# Mutants of a minibinder modelled against an acyltransferase

The binder covered one face of a target helix and the exposed strand edge beside it, a largely nonpolar surface bordered by charged and polar side chains. The target was an acyltransferase from the Terrabacteria group, possibly a single domain of it, and the binder was a 69-residue miniprotein. All structures and binding outcomes described here were computational predictions, not experimental measurements.

Target sequence: MVIATGVNNPENYKDDWDSIVKNLPKGHHMILVTPYEGDKTKETYAIVEKAAAYMRELAEKTPYITIADWNQVAKEHPEIWAGTDQVHFGSESSTIEAGAKLYADTIATALQTAQDKPVKSK

Starting binder: GSSFASELSPSERAVIRNIARSLAERLSEEDAFRLAGDAIIVDFAFGSSAAFVAELRRQLLELYRERNQ

Predicted complex (target, then binder):
């Protein structure tokens, strides 16, 4: 099982995600965790939204990929972002536990969903 | 060797602890370690998937050891 998160090179996000998917070892399933940026004034906001959409598209087309849609969960829970850098919950101690639980539940739900799904064969 | 704990933020450690708890509540020990044994984390924002995976496996070991007392 491979869990892939983040956005390393925002201008090349499609090539980066294509490469990650291509390099998935045979016999593995991949979990894609969508990124989140809460600050709409940052240049990275638009890139993060595009990357999340691309990752959802990859998962829809690929049986051995499952989405953990943190982007969606984060948007539904503004309380974990109060006083934070809007990318990392828990930059304030009051949000660490709540954010960590939501993020972990998002990943754990995807892992449970993936248990009976196919792995990469070739 | 190097300590992976120094590469993880407080929020990252909290996430990993909660993932381990969520898996331990849902899965048998055999299934949880099978998933962790095959887990590879690619995290562009954190820069070190090895630290993430090592900590997840350590937390699962601790949780199941405590349960199997």
């Amino acid at each position: 099982m491979v869990i892939a998160t983040g956005v390393n090179n925002p201008e090349n996000y499609k090539d980066d995600w294509d490469s990650i998917v291509k390099n998935l070892p045979k016999g593995h399933h991949m979990i894609l965790v969508t990124p989140y940026e809460g600050d709409k004034t940052k240049e990275t906001y638009a890139i993060v939204e595009k990357a999340a959409a691309y990752m959802r598209e990859l998962a829809e087309k690929t049986p051995y990929i499952t989405i953990a849609d943190w982007n969606q969960v984060a948007k539904e829970h503004p309380e974990i972002w109060a006083g934070t850098d809007q990318v990392h919950f828990g930059s304030e101690s009051s949000t660490i536990e709540a954010g960590a639980k939501l993020y972990a539940d998002t990943i754990a739900t995807a892992l449970q969903t993936a248990q009976d799904k196919p792995v990469k064969s070739k | 060797g190097s300590s992976f704990a120094s590469e993880l933020s407080p929020s990252e450690r909290a996430v990993i602890r909660n993932i381990a708890r969520s898996l331990a509540e849902r899965l048998s020990e055999e299934d949880a370690f099978r998933l962790a044994g095959d887990a590879i984390i690619v995290d562009f924002a954190f820069g070190s998937s090895a630290a993430f995976v090592a900590e997840l496996r350590r937390q699962l070991l601790e949780l199941y050891r405590e349960r199997n007392q």

In the starting model, binder helix 1 laid Val15 and Ile19 against target Ala100, Tyr103, Ala104 and Ile107. Binder Arg17, Ser22 and Arg26 made polar contacts with target Glu97, Asp105 and Gln112, respectively. Binder residues 38–42, which included a short strand, formed backbone hydrogen bonds with target Met1, Ile3 and Thr5. Each mutant was made from the running best, initially this design, and compared with it.

## Leu27→Gln/Val42→Ala

The Leu27→Gln/Val42→Ala mutant ranked level with the starting design and was not kept. Loop position 27 only grazed target Gln115 with either side chain. In the loop after the strand, alanine gave up valine's backbone bonds to target Ile3 and Thr5 and most of its packing on Ala4 and Ile20. New contacts elsewhere, including a hydrogen bond from binder Arg26 to the target Ala108 backbone, may have compensated.

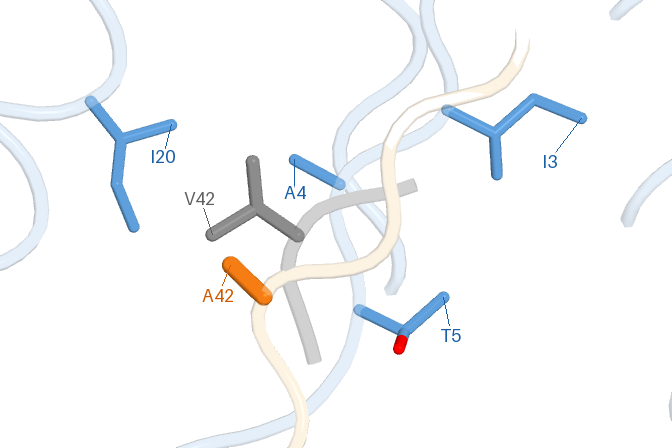
Val42→Ala near target Ile3, Ala4, Thr5 and Ile20, with the old side chain in gray, the new one in orange and target residues in blue. Each close-up shows one of several predicted models, with close polar atoms joined by dashes; the text counts only contacts that most of the models share.

## Arg21→Glu/Asp31→Glu

Arg21→Glu/Asp31→Glu brought no appreciable predicted change. Binder Arg21 in helix 1 had only brushed target Glu97, and glutamate found no stable partner. Position 31 in helix 2 stayed at the margin of target Gln115. Both sites seemed too peripheral to matter, and neither mutation was retained.

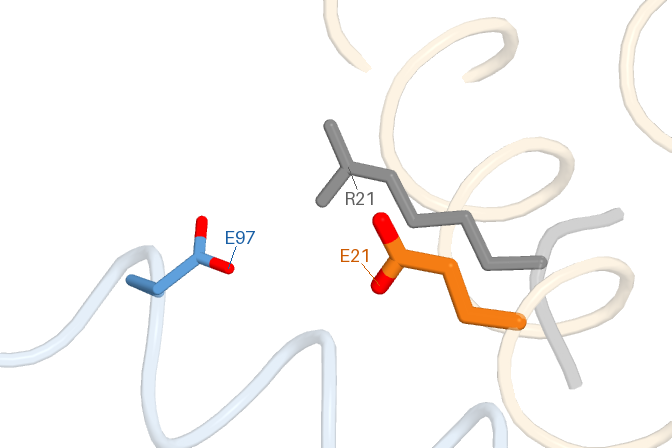
Arg21→Glu beside target Glu97.

## Ile40→Leu

Ile40→Leu was computed to be neutral and was set aside. Leucine preserved this strand residue's backbone bonds to target Met1 and Ile3 and its packing on Val2, as might be expected of an isomer at a site held mainly through the main chain.

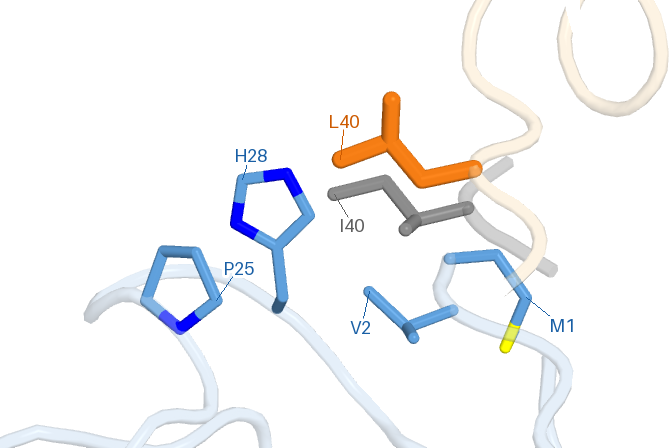
Ile40→Leu with target Met1, Val2, Pro25 and His28.

## Arg26→Gly

Arg26→Gly underperformed in silico and was discarded. The arginine, in helix 1, had packed against target Gln112 and hydrogen-bonded to it, whereas the mutant could not be placed reliably on the target. Glycine removes that side chain and tends to destabilize helices, and either effect could have contributed.

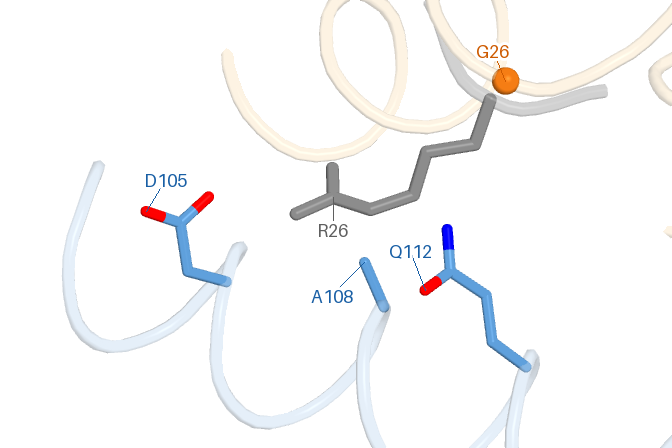
Arg26→Gly with target Asp105, Ala108 and Gln112.

## Pro10→Met/Ile41→Phe

The Pro10→Met/Ile41→Phe mutant scored on a par with the starting design, which remained the running best. Position 10 in helix 1 made no lasting target contact before or after. On the strand, phenylalanine rested on target Ile3 as isoleucine had, so the larger ring gained no new partner.

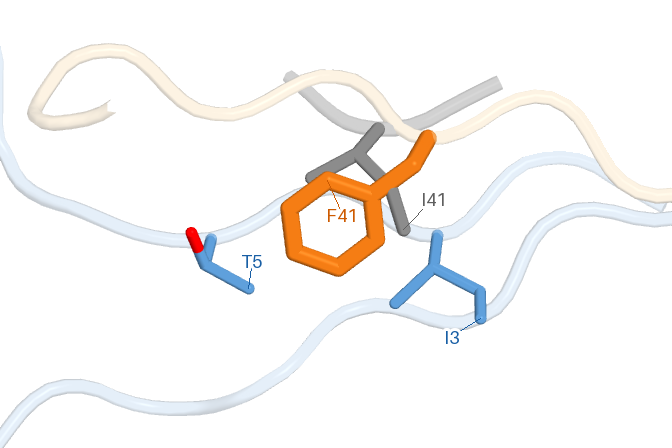
Ile41→Phe next to target Ile3 and Thr5.

## Ala14→Leu/Ile40→Val

Ala14→Leu/Ile40→Val outperformed the starting design in silico and became the running best. In helix 1, leucine packed on target Ile96 and Ala100, which alanine had scarcely reached. On the strand, valine lay against target His28 in place of the earlier contacts with Met1, Val2 and Ile3. Binder Leu35 gained packing on target Leu111, while binder Arg17 lost its salt bridge. Added nonpolar burial was a plausible cause, although the two mutations were not tested separately.

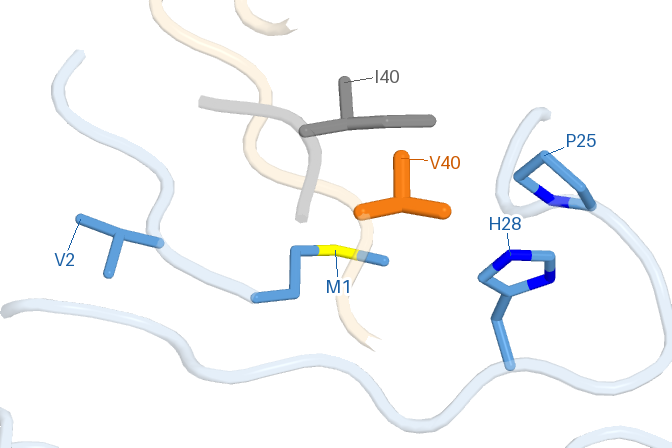
Ile40→Val among target Met1, Val2, Pro25 and His28.

## Ala45→Met

Ala45→Met gave a predicted gain and was carried forward. Alanine in this binder loop had no consistent partner, whereas methionine reached target Phe89 and Tyr103. Its long, flexible, nonpolar side chain suits aromatic surfaces, which probably accounted for the improvement. Binder Val15 also gained packing on target Ala104, and binder Arg26 hydrogen-bonded to target Gln112. In this model, binder residues 38–42 paired with target His29, Ile31 and Val33 rather than with the N-terminal segment.

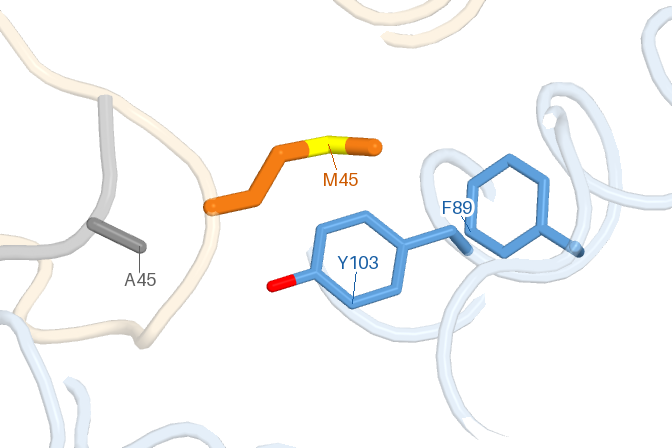
Ala45→Met with target Phe89 and Tyr103, the old binder laid onto the new pose.

## Ala39→Val

Ala39→Val ranked worse than the running best and was dropped. Valine on the binder strand packed against target His29, Ile31 and Leu111, which alanine had touched only lightly. The added contacts did not explain the outcome, though a branched side chain may have crowded the strand pairing.

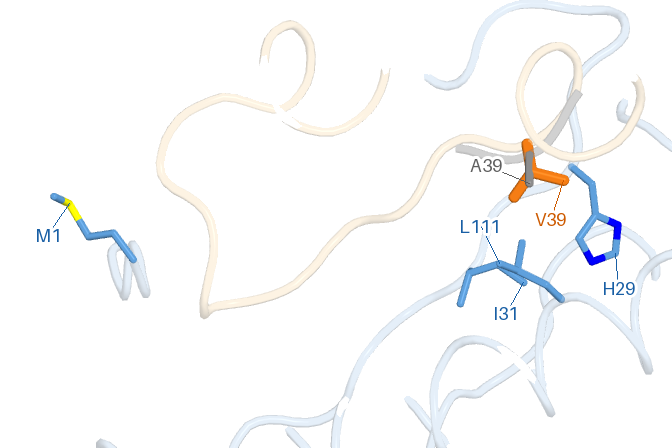
Ala39→Val with target Met1, His29, Ile31 and Leu111.

## Asn18→Arg/Val42→Ser/Tyr64→Phe

A large predicted loss followed Asn18→Arg/Val42→Ser/Tyr64→Phe, and the mutant was rejected. Binder Val42 had packed on target Trp17, Ile20, Met30 and Leu32, with backbone bonds to Ile31 and Val33. In a shifted pose, serine made only a backbone link to target Ile3. Arginine in helix 1 added packing on target Ala100 but sat against the like-charged Lys101, and position 64 in helix 3 stayed clear of the target. Disrupted strand pairing may have been the cost, but no single mutation could be blamed.

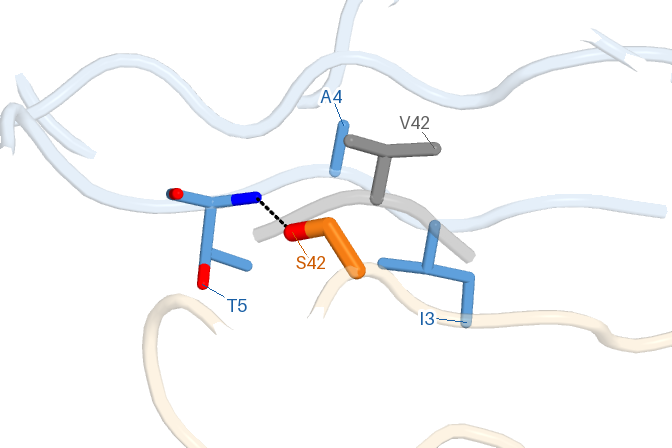
Val42→Ser with target Ile3, Ala4 and Thr5, the old binder superposed on the new pose.

## Ile41→Val/Phe44→Glu/Ala50→Glu

Ile41→Val/Phe44→Glu/Ala50→Glu scored below the running best and was not pursued. The pose moved, and strand position 41 exchanged packing on target Ile31 and Leu111 for a glancing contact with Ile3. Loop residue Phe44 had lain on target Trp17 and Pro35, whereas glutamate lay by Val7 and Asn8. Position 50 in helix 3 remained uninvolved. The lost hydrophobic packing apparently outweighed a new salt bridge between binder Arg26 and target Asp105.

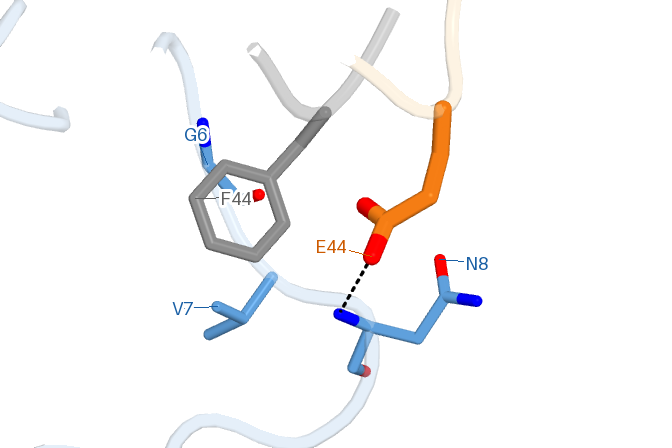
Phe44→Glu with target Gly6, Val7 and Asn8, the old binder laid onto the new pose.

## Val15→Ile

Val15→Ile was computed to be unfavorable, so valine was retained. Isoleucine in helix 1 still met target Ala100 and Tyr103 but traded Ala104 for Phe89, and binder Arg26 lost its hydrogen bond to target Gln112. One extra carbon may have been enough to unsettle the close fit between the helices.

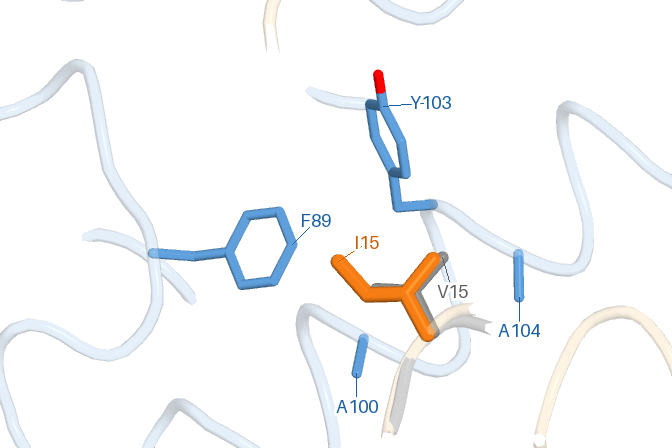
Val15→Ile against target Phe89, Ala100, Tyr103 and Ala104.

## Leu14→Arg/Gly37→Ala

The Leu14→Arg/Gly37→Ala mutant ranked far worse and was abandoned. Arginine in helix 1 kept leucine's packing on target Ile96 and Ala100 and added a salt bridge to Glu97. Alanine in helix 2 lost glycine's faint contact with target His28. The pose shifted, with the backbone of binder Asp38 switching from target His29 to Met1. Either mutation could have displaced the binder, and the added charge pairing did not make up the difference.

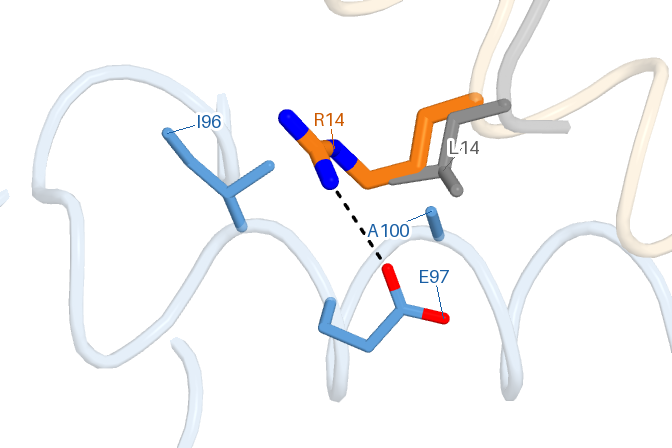
Leu14→Arg with target Ile96, Glu97 and Ala100.

## Ile19→Lys

Ile19→Lys scored far below the running best and was discarded. Isoleucine in helix 1 had packed on target Ala104 and Ile107, and with lysine no dependable binding arrangement emerged. The likely reason was the cost of burying a charge against this nonpolar patch.

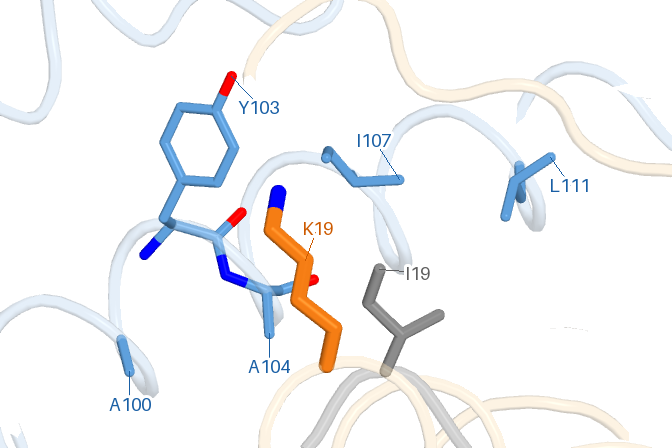
Ile19→Lys, laid onto the earlier design's pose, with target Ala100, Tyr103, Ala104, Ile107 and Leu111.

## Asn18→Glu/Val40→Ile/Phe46→Trp

Asn18→Glu/Val40→Ile/Phe46→Trp underperformed by a wide margin in silico, leaving the running best unchanged. Glutamate in helix 1 packed on target Ala100 and Lys101 without forming a salt bridge. Isoleucine on the strand touched target Val2 and His28 but lacked valine's backbone bonds to His29 and Ile31. Loop position 46 merely skimmed the target, at Tyr103 before and Thr5 after. Lost pairing was again a possible cause, though the contribution of each mutation was unresolved.

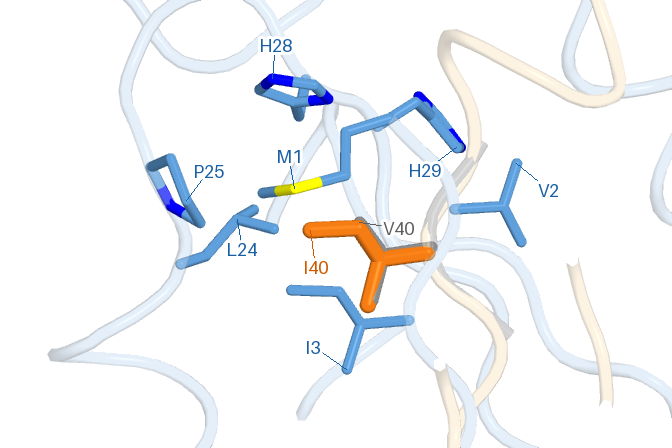
Val40→Ile with target Met1, Val2, Ile3, Leu24, Pro25, His28 and His29.

## Met45→Arg

Met45→Arg produced a predicted loss and was not adopted. The loop methionine's packing on target Phe89 and Tyr103 disappeared, and arginine, like the original alanine, made no persistent contact. This suggested that the site needed nonpolar character as well as length.

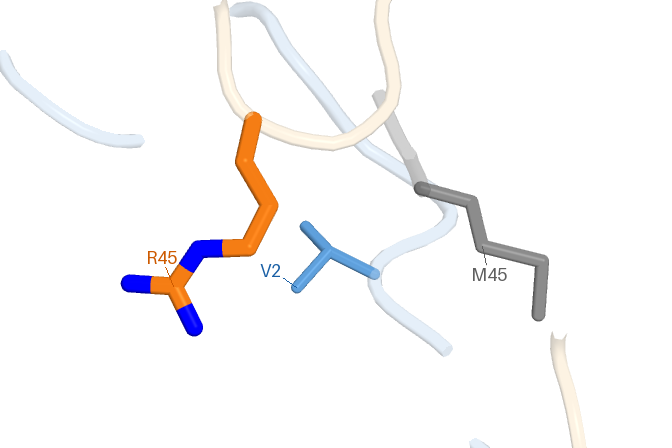
Met45→Arg with target Val2, the old binder superposed on the new pose.

## Leu35→Ile/Phe52→Glu

Leu35→Ile/Phe52→Glu ranked below the running best and was rejected. The binder adopted a different pose, in which position 35 of helix 2 packed on target Ile3, Ile107 and Leu111 instead of Leu111 and Gln115. Position 52 in helix 3 had no stable target contact in either form. A charge there might have disturbed the binder's own fold, but the contacts did not settle the cause.

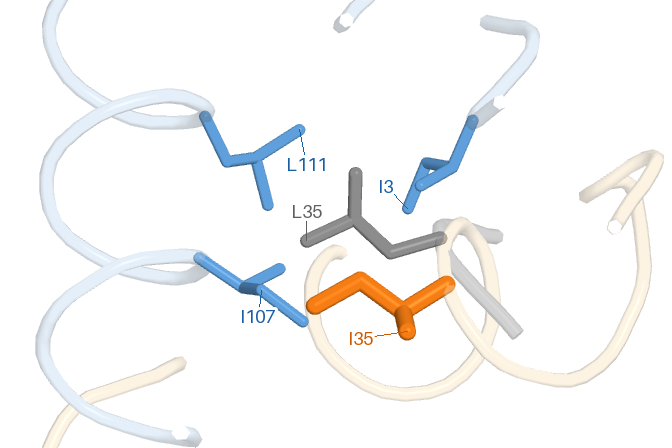
Leu35→Ile with target Ile3, Ile107 and Leu111, the old binder laid onto the new pose.

## Leu35→Ala/Asp38→Arg/Val42→Ser

Leu35→Ala/Asp38→Arg/Val42→Ser scored far above the running best and replaced it. In helix 2, alanine largely withdrew from target Leu111 and Gln115, while binder Asp31 and Arg34 gained hydrogen bonds to Gln115. Arg38, in the same helix, kept the backbone pairing with target His29, bonded to the backbone of Ala114 and Lys117, and packed on Val119. Arginine can donate hydrogen bonds to the free carbonyls at a helix end, which aspartate cannot.

Binder Ser42 this time remained on target Trp17 and Leu32 and bonded to the Ile31 and Val33 backbone, so its effect appeared to depend on the accompanying mutations. The new polar network probably helped, but none of the three mutations was isolated.

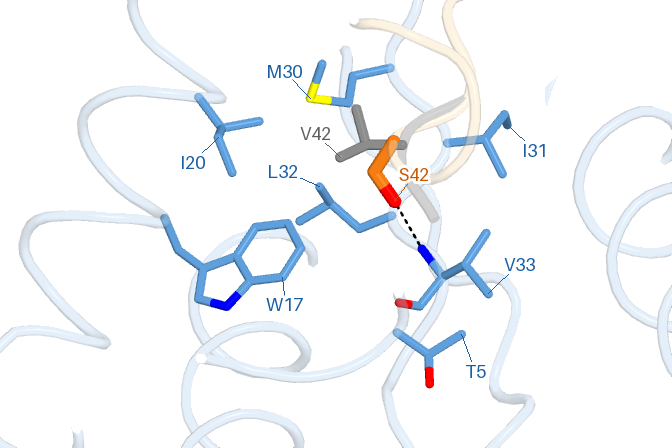
Val42→Ser with target Thr5, Trp17, Ile20, Met30, Ile31, Leu32 and Val33.

## The resulting design

The best design overall carried Ala14→Leu/Leu35→Ala/Asp38→Arg/Ile40→Val/Val42→Ser/Ala45→Met. It ranked far better than the starting design, and its interface was predicted with confidence. In its final model, binder Phe44 lay on target Tyr103, while binder Met45 packed on target Ile20 and Met30.

Final binder: GSSFASELSPSERLVIRNIARSLAERLSEEDAFRAAGRAVISDFMFGSSAAFVAELRRQLLELYRERNQ

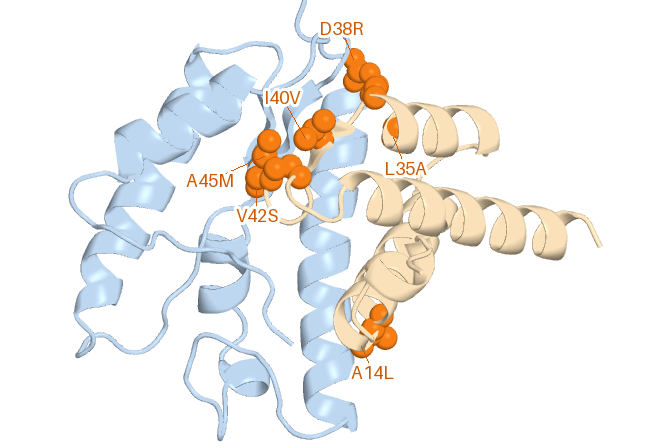
The whole final complex, with the target in pale blue, the binder in pale orange and side chains that differ from the start as orange spheres.

## What the predictions favored

Along the target helix, the predictions favored closely fitted nonpolar side chains on the binder: leucine at 14 over target Ala100, valine at 15 against Tyr103, and isoleucine at 19 on Ala104 and Ile107. Polar residues suited the rim, with binder Ser22 at target Asp105, Arg26 at target Gln112, and Arg38 at the backbone of target Ala114 and Lys117.

The other anchor was backbone pairing with target His29–Val33. The best design combined alanine at binder positions 35 and 39, valine at 40, isoleucine at 41 and serine at 42, followed by hydrophobic Phe44 and Met45.

The single mutations to avoid were lysine at binder position 19, arginine at 45, glycine at 26, and added bulk at 15 or 39. Combinations that broke the pairing with target His29–Val33 also fared poorly in the models, even when they added salt bridges.